Researcher: This site on the toxin ParE3 from Caulobacter vibrioides poses a mixed chemical problem: an arginine-rich stretch runs from a strand into a helix, beside a helical surface where greasy and acidic side chains mingle. How does an antibody Fv suit both?

The toxin sequence is MGRVIRTRPVSGDLDRVFRDVCENNGVKVASAQLNRIESVFHRLSAFPRLGRDRSDLRPGLRTFSVKPWQVLYRLNGEDVVILRILDGRMNLAAQLGKKT

The starting Fv is VH: EVQLVQSGAEVKKPGSSVKVSCKASGYTFILYFFHWVRQAPGQGLEWIGEILTLFGIAKYNQKFKDRATLTVDKSTSTAYMELSSLRSEDTAVYYCARSKIFSEDFEFRVWGQGTLVTVSS VL: DIQMTQSPSSVSASVGDRVTITCKASQSIDKYLAWYQQKPGKSPKLLIYKADSLQSGVPSRFSDSGSGTDFTLTISSLQPEDFATYFCQQTYIDYVTFGGGTKVEIK

Co-folded model of the target and the binder:
Amino acid sequence: MGRVIRTRPVSGDLDRVFRDVCENNGVKVASAQLNRIESVFHRLSAFPRLGRDRSDLRPGLRTFSVKPWQVLYRLNGEDVVILRILDGRMNLAAQLGKKT
Amino acid sequence: EVQLVQSGAEVKKPGSSVKVSCKASGYTFILYFFHWVRQAPGQGLEWIGEILTLFGIAKYNQKFKDRATLTVDKSTSTAYMELSSLRSEDTAVYYCARSKIFSEDFEFRVWGQGTLVTVSS
Amino acid sequence: DIQMTQSPSSVSASVGDRVTITCKASQSIDKYLAWYQQKPGKSPKLLIYKADSLQSGVPSRFSDSGSGTDFTLTISSLQPEDFATYFCQQTYIDYVTFGGGTKVEIK
């Protein structure tokens, strides 16, 4: 069982998630959503291939849905590297295309 | 004004455990990671681990994974680091520090004063 | 893990000198590098974050250049209060690592 490694952009993504949910549903709901996302990180460490292979978007990219968000990650040996948490209601290619 | 106040110096025998506390004064305990960093005499800084206060979830440097335990007590705004199976190489100043959960500015902006732990027979 | 190699391990300089300290990461850390100053018996103090952002209250004689793997801290005109040990830190991943430190001594 490997580690969950988070890259720094994830910190900004979590800020956006928290602010958006808090603004619409309050702090209690926002905290619960962060807890859901953190639980997914733990689950991915146990089952690294649980997410969908999205190498069509980026080499080695995998995604896992935490409705309404998508957790974008890759594997590094036994470790899971969390890359982004994006809005799953929007086109992932468009959200990633800002870099390409 | 936010301060991190650590427990006092300790002298321990090899094979024992030490538990260092880090009390946060001020209002915003749950929105931070708390980190533990040590510095052996004349040496550099070594990250031991972090704990996410909101959920009590800890991550550890692999070197310390089997001996270190990080916990928090939300009711007292206190973070704890316990290190077991102490050896002379564990003699160091142990610092707590905090960083923001929701920021790409993840730097350790607030540090405790340090706790000297001496491991000797 | 990301290894941070810092050089030199020490430097001896006079007041008014330009001092440079380098930090090299074992893989790209983008811009996520911080610099700390530590005086004897004190905890570290943040100087620079995200490679180019000066922490509030830090004199403008401190600057950083670099991105990716190679970073340089510069003290443009060394002052008596600047002799201390300096550490770099990567924060790109949540498994944090520090450079070995550079002791700046006044001649």

Modeller: Every structure here is computed, and each mutation's effect is inferred from the predicted interface, not measured. Antibody residues carry VH or VL; all others belong to the toxin. Numbering is sequential along each chain, without an antibody scheme. Each variant is built on, and compared with, the incumbent, the best design so far.

Researcher: What does VH F55L do?

Modeller: It is predicted to boost binding and becomes the incumbent. In CDR-H2, VH Phe55 lies against Leu34, Asn35 and Glu38 on a toxin helix. Leucine keeps Asn35 and Glu38 but gives up Leu34. A smaller hydrophobic side chain may fit this partly polar surface more comfortably, though the contacts alone don't explain the gain.

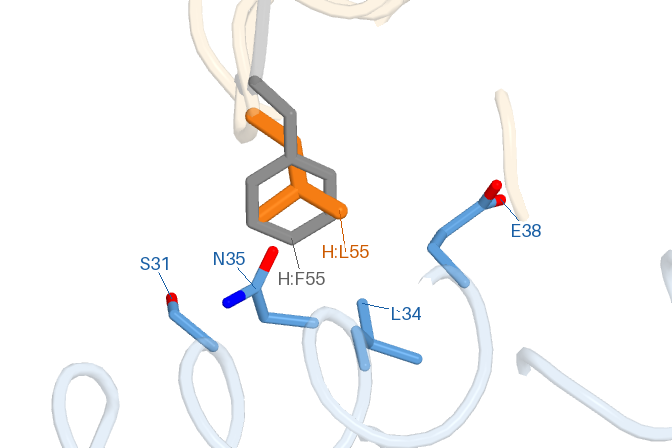
VH F55L, with the old side chain gray, the new one orange, and toxin Ser31, Leu34, Asn35 and Glu38 blue. Each close-up shows one of several predicted models, with close polar atoms joined by dashes; the text counts only contacts that most of the models share.

Researcher: And VH K59Q?

Modeller: Predicted binding is about the same, so the incumbent stays. VH Lys59 hydrogen-bonds to the Val4 backbone but sits near the similarly charged Arg6. Glutamine only grazes both. Relief from repulsion may offset the lost hydrogen bond.

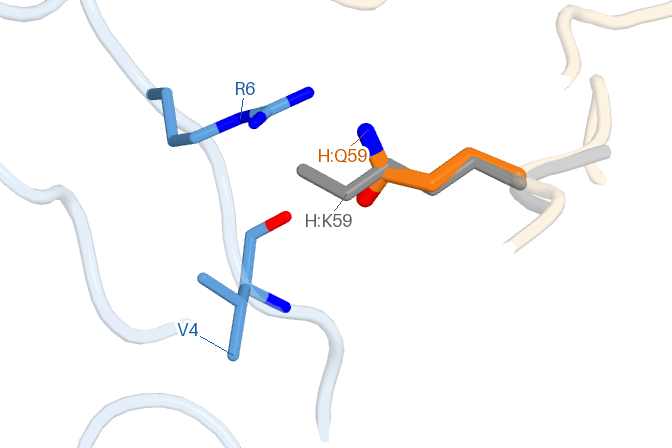
VH K59Q beside toxin Val4 and Arg6.

Researcher: What about VH E104S and F106Y with VL Y95P?

Modeller: Together they are predicted to diminish binding greatly, and none is kept. Serine at VH 104 makes only marginal contact, like the glutamate before it. VH Tyr106 retains the ring's contact with Arg8 and adds a hydrogen bond to Arg6. Proline, however, surrenders most of VL Tyr95's packing against Arg3 and Ile5. That loss is a plausible cause, but this variant cannot separate the mutations.

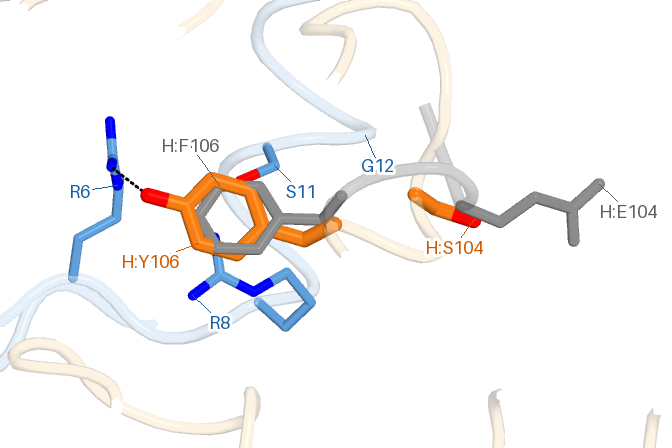
VH F106Y and E104S with toxin Arg6, Arg8, Ser11 and Gly12.

Researcher: How does VL I93W fare?

Modeller: It is predicted to diminish binding sharply, so isoleucine stays. Both side chains contact Ile5 and Thr7 from CDR-L3, and the tryptophan's backbone also hydrogen-bonds to Arg8. Elsewhere, VH Glu50 loses its salt bridge to Arg6, VH Lys59 its bond to Val4, and VH Phe102 its contact with Phe18. Accommodating the bulky indole may shift the toxin against VH.

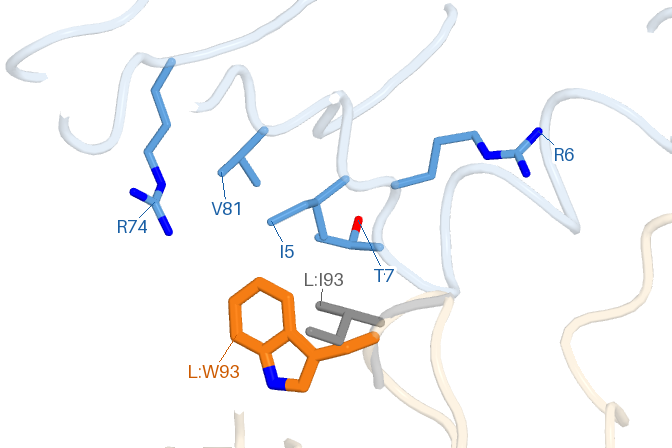
VL I93W among toxin Ile5, Arg6, Thr7, Arg74 and Val81.

Researcher: What happens with VH F106E?

Modeller: Predicted binding hardly changes, and phenylalanine is retained. Its ring rests on Arg8, whereas glutamate forms salt bridges with Arg6 and Arg8 and a hydrogen bond to Ser11. Meanwhile VH Glu50 loses its bridge to Arg6. The acids may simply trade a partner, and stripping water from a charge can cost as much as pairing it returns.

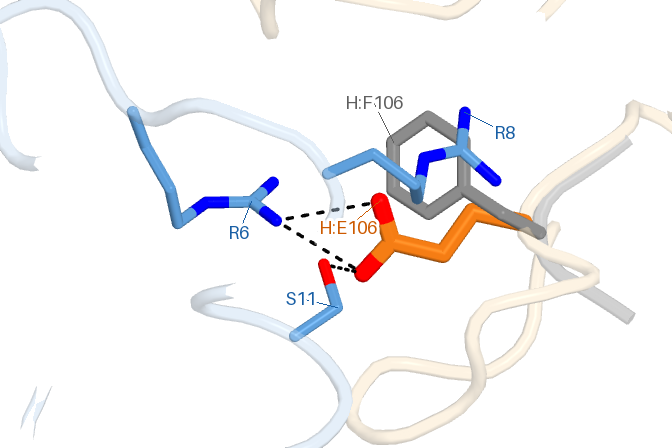
VH F106E near toxin Arg6, Arg8 and Ser11.

Researcher: And VL Y95Q?

Modeller: This mutation is predicted to diminish binding and is dropped. VL Tyr95 lies against Arg3 and Ile5, which glutamine only brushes. A broad aromatic ring probably covers the isoleucine and the arginine's long side chain better than a flexible amide can.

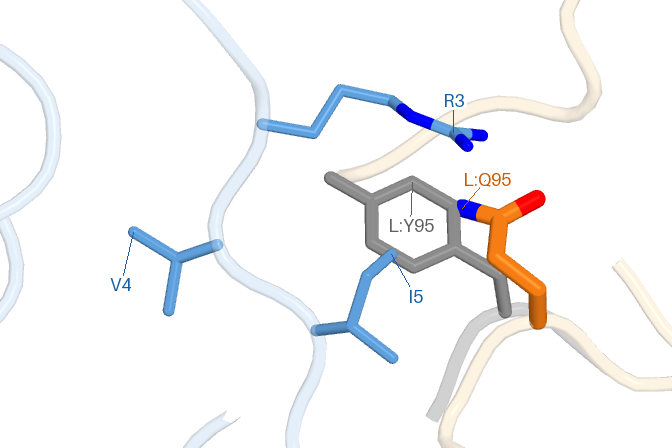
VL Y95Q beside toxin Arg3, Val4 and Ile5.

Researcher: What does VH L52N do?

Modeller: It leaves predicted binding essentially level, and the incumbent stands. VH Leu52 scarcely reaches Glu38, and asparagine has no lasting toxin contact, so there seems to be little to lose here.

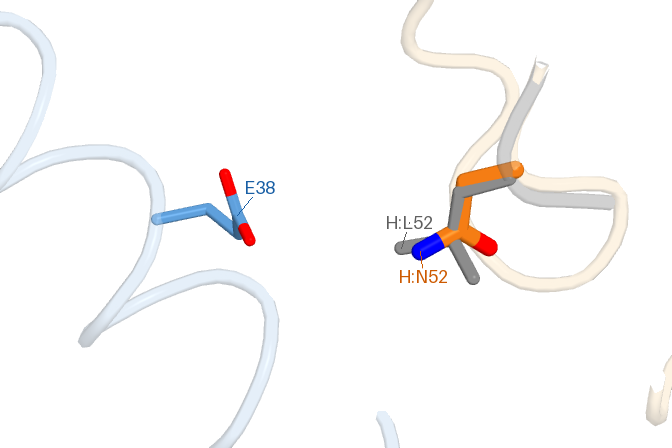
VH L52N near toxin Glu38.

Researcher: What about VL Y95P alone?

Modeller: It is predicted to diminish binding greatly, so tyrosine stays. Proline loses Ile5 and only skims Arg3. Its neighbours change too: VL Tyr92 leaves Thr7, and VL Asp94 loses a hydrogen bond to the Arg6 backbone. Besides removing the aromatic surface, proline's restricted backbone may distort the loop along the toxin strand. This mutation could by itself account for the earlier triple variant's result.

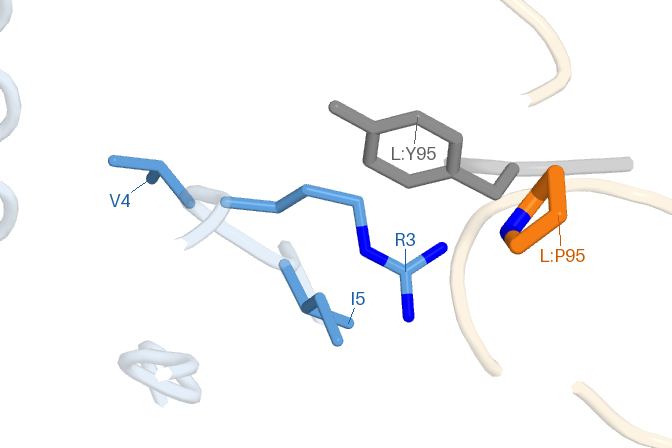
VL Y95P with toxin Arg3, Val4 and Ile5.

Researcher: How about VH F102R?

Modeller: Arginine there is predicted to diminish binding and is not kept. In CDR-H3, VH Phe102 nestles among Leu14, Asp15, Phe18 and Leu34. Arginine abandons that largely hydrophobic patch and ends up near Arg19, apparently exchanging good nonpolar packing for charge repulsion.

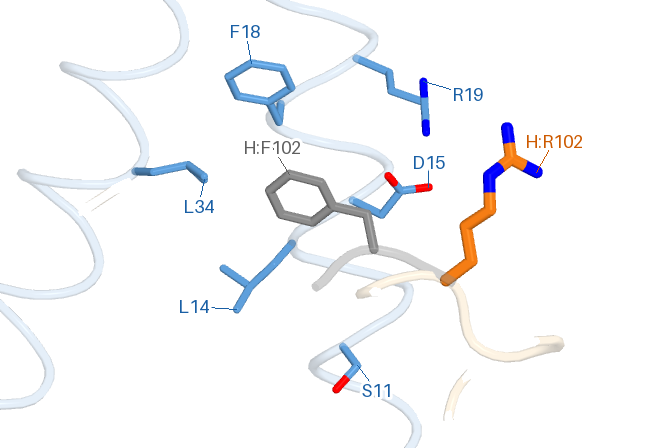
VH F102R with toxin Leu14, Asp15, Phe18, Arg19 and Leu34.

Researcher: And VH I57T with VL S53N and Y95P?

Modeller: The combination is predicted to diminish binding severely and is discarded. Threonine loses VH Ile57's contact with Glu38, while VL 53 has no stable contact as either residue. VL Pro95 lets go of Arg3 and Ile5, and VL Ile93 also leaves Ile5. Given its effect alone, proline is the likeliest cause.

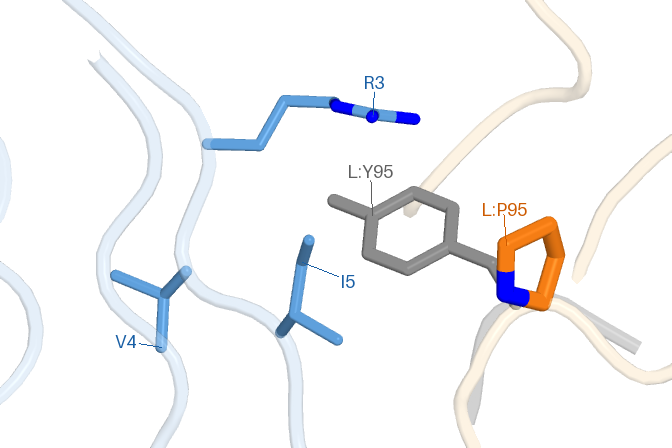
VL Y95P alongside toxin Arg3, Val4 and Ile5.

Researcher: What does VH I101M do?

Modeller: It is predicted to boost binding, and joins VH F55L in the incumbent. VH Ile101 only grazes Ser11, whereas methionine settles against Phe18, although VH Phe102 loses its own contact with that ring. The longer, unbranched side chain probably reaches the hydrophobic patch more easily, and its sulfur suits an aromatic partner.

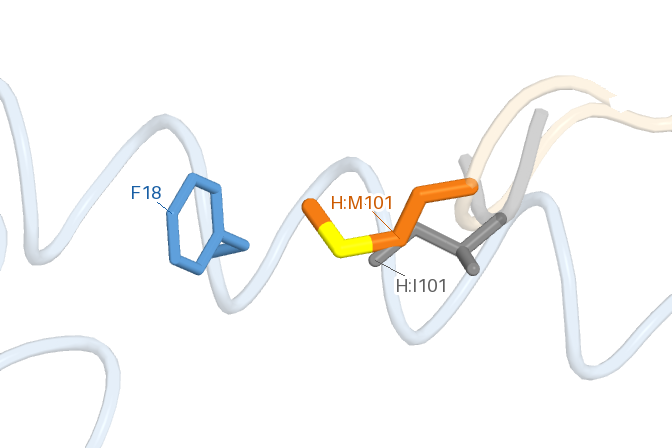
VH I101M beside toxin Phe18.

Researcher: What about VH F34I?

Modeller: It is predicted to diminish binding slightly, so phenylalanine remains. Neither residue makes steady contact with the toxin, but VH Leu54 loses its packing against Phe18. The effect is presumably indirect, perhaps through altered support for the loops.

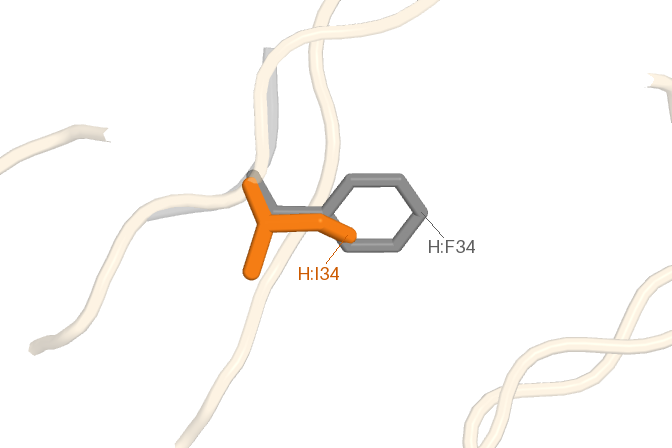
VH F34I, with no toxin residue close enough to be drawn.

Researcher: And VH T53P with VL T91D and V96L?

Modeller: These are predicted to boost binding slightly, and all three enter the incumbent. VL Asp91 keeps threonine's backbone hydrogen bond to Arg8 and adds a salt bridge with it. VL Leu96 just reaches Arg8, where valine had no steady contact, and VH 53 has none before or after. VH Phe102 also regains Phe18, while VH Leu55 leaves Asn35. The charge pair is an appealing explanation, but its contribution isn't isolated.

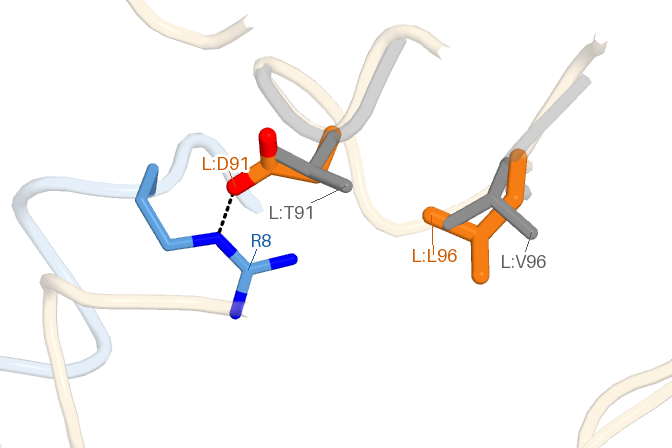
VL T91D and V96L around toxin Arg8.

Researcher: How do VH F102H and E104Q fare with VL D94F?

Modeller: They are predicted to diminish binding greatly, and the incumbent holds. VH His102 leaves the hydrophobic patch, making a backbone hydrogen bond to Arg8 instead. VH Gln104 loses glutamate's packing against Arg8 and Pro9. VL Phe94 keeps the backbone pairing with Arg6 and lies along Arg6 to Arg8, but lacks aspartate's salt bridge and additional hydrogen bond to Arg6. Both parts of the site are disturbed, so no single mutation can be blamed.

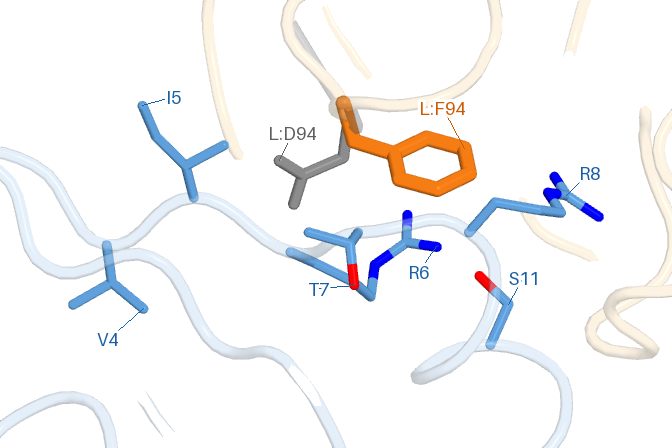
VL D94F with toxin Val4, Ile5, Arg6, Thr7, Arg8 and Ser11.

Researcher: What about VH L54F, M101V and F106W?

Modeller: This set is predicted to diminish binding steeply, and none is carried forward. VH Phe54 adds Ser31 and Leu34 to leucine's contact with Phe18. VH Trp106 keeps Arg8 and adds Thr7 and Ser11, hydrogen-bonding to the latter. VH Val101 loses methionine's reach to Phe18. That loss, crowding by the larger rings, or both may be responsible; a wider spread of contacts need not mean a better fit.

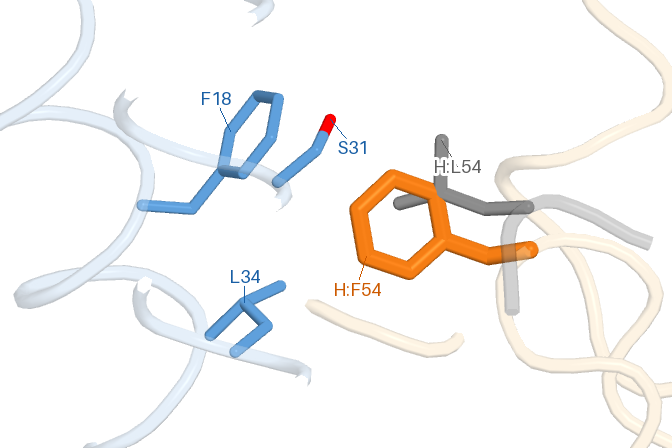
VH L54F beside toxin Phe18, Ser31 and Leu34.

Researcher: And VH M101F and F102H with VL I93M?

Modeller: The variant is predicted to diminish binding and is set aside. VH Phe101 extends methionine's Phe18 contact to Leu14 and Leu34, while VH His102 withdraws from those residues, keeping Asp15 and hydrogen-bonding to Arg19. VL Met93 contacts Ile5 as isoleucine does, but VL Asp91 loses its salt bridge to Arg8. Moving the phenyl ring one position along may not replace the original packing, though the effects are entangled.

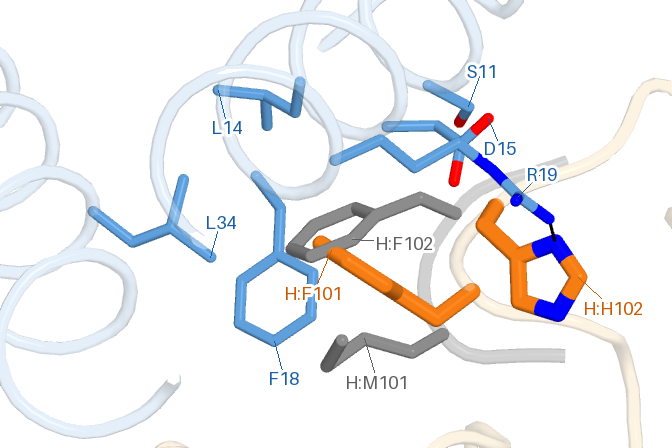
VH F102H and M101F among toxin Leu14, Asp15, Phe18, Arg19 and Leu34.

Researcher: What does VH I57T do alone?

Modeller: Predicted binding is roughly unchanged, so isoleucine stays. Threonine gives up the contact with Glu38, which suggests that this packing against a charged side chain contributes little.

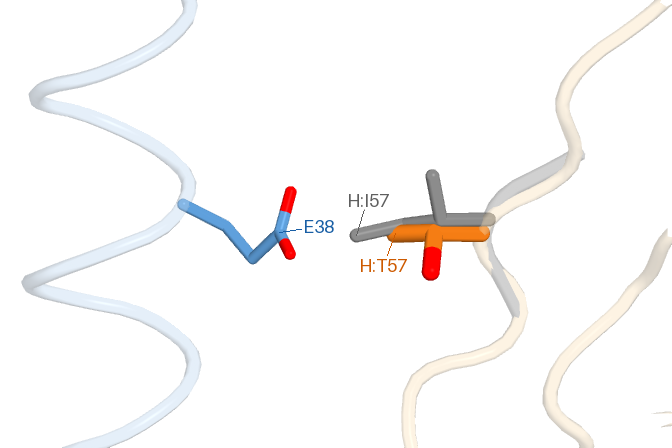
VH I57T near toxin Glu38.

Researcher: Which design comes out best overall?

Modeller: The one carrying VH T53P, F55L and I101M with VL T91D and V96L, which together are predicted to boost binding greatly over the start.

Its sequence is VH: EVQLVQSGAEVKKPGSSVKVSCKASGYTFILYFFHWVRQAPGQGLEWIGEILPLLGIAKYNQKFKDRATLTVDKSTSTAYMELSSLRSEDTAVYYCARSKMFSEDFEFRVWGQGTLVTVSS VL: DIQMTQSPSSVSASVGDRVTITCKASQSIDKYLAWYQQKPGKSPKLLIYKADSLQSGVPSRFSDSGSGTDFTLTISSLQPEDFATYFCQQDYIDYLTFGGGTKVEIK

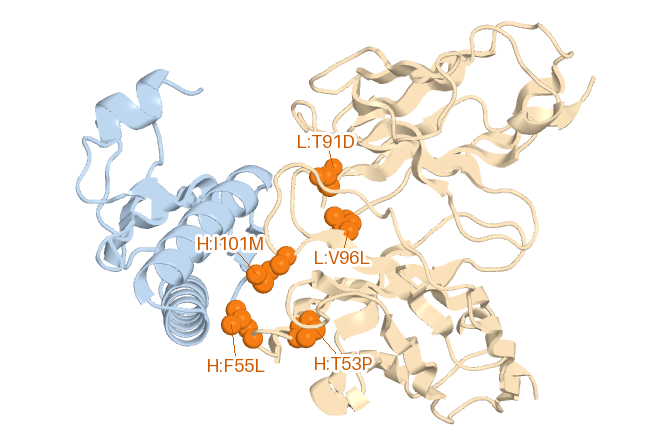
The whole final complex, with the toxin pale blue, the Fv pale orange, and side chains that differ from the start as orange spheres.

Researcher: So what does this target want from a binder?

Modeller: Along the arginine-rich stretch, the predictions favor a CDR-L3 that pairs backbone to backbone, VL Tyr92 with Arg8 and VL Asp94 with Arg6, and keeps aromatic VL Tyr95 over Arg3 and Ile5. The best design also meets the arginines with acids at VL 91, VL 94 and VH 50, though their individual worth is unresolved and another acid at VH 106 brings no predicted gain.

On the helices, they favor well-sized hydrophobic side chains: phenylalanine at VH 102 among Leu14, Phe18 and Leu34, methionine at VH 101 reaching Phe18, and leucine over phenylalanine at VH 55. VH 52, 57 and 59 tolerate the polar replacements examined. The predictions argue against proline or glutamine at VL 95, tryptophan's bulk at VL 93, and arginine in place of the ring at VH 102.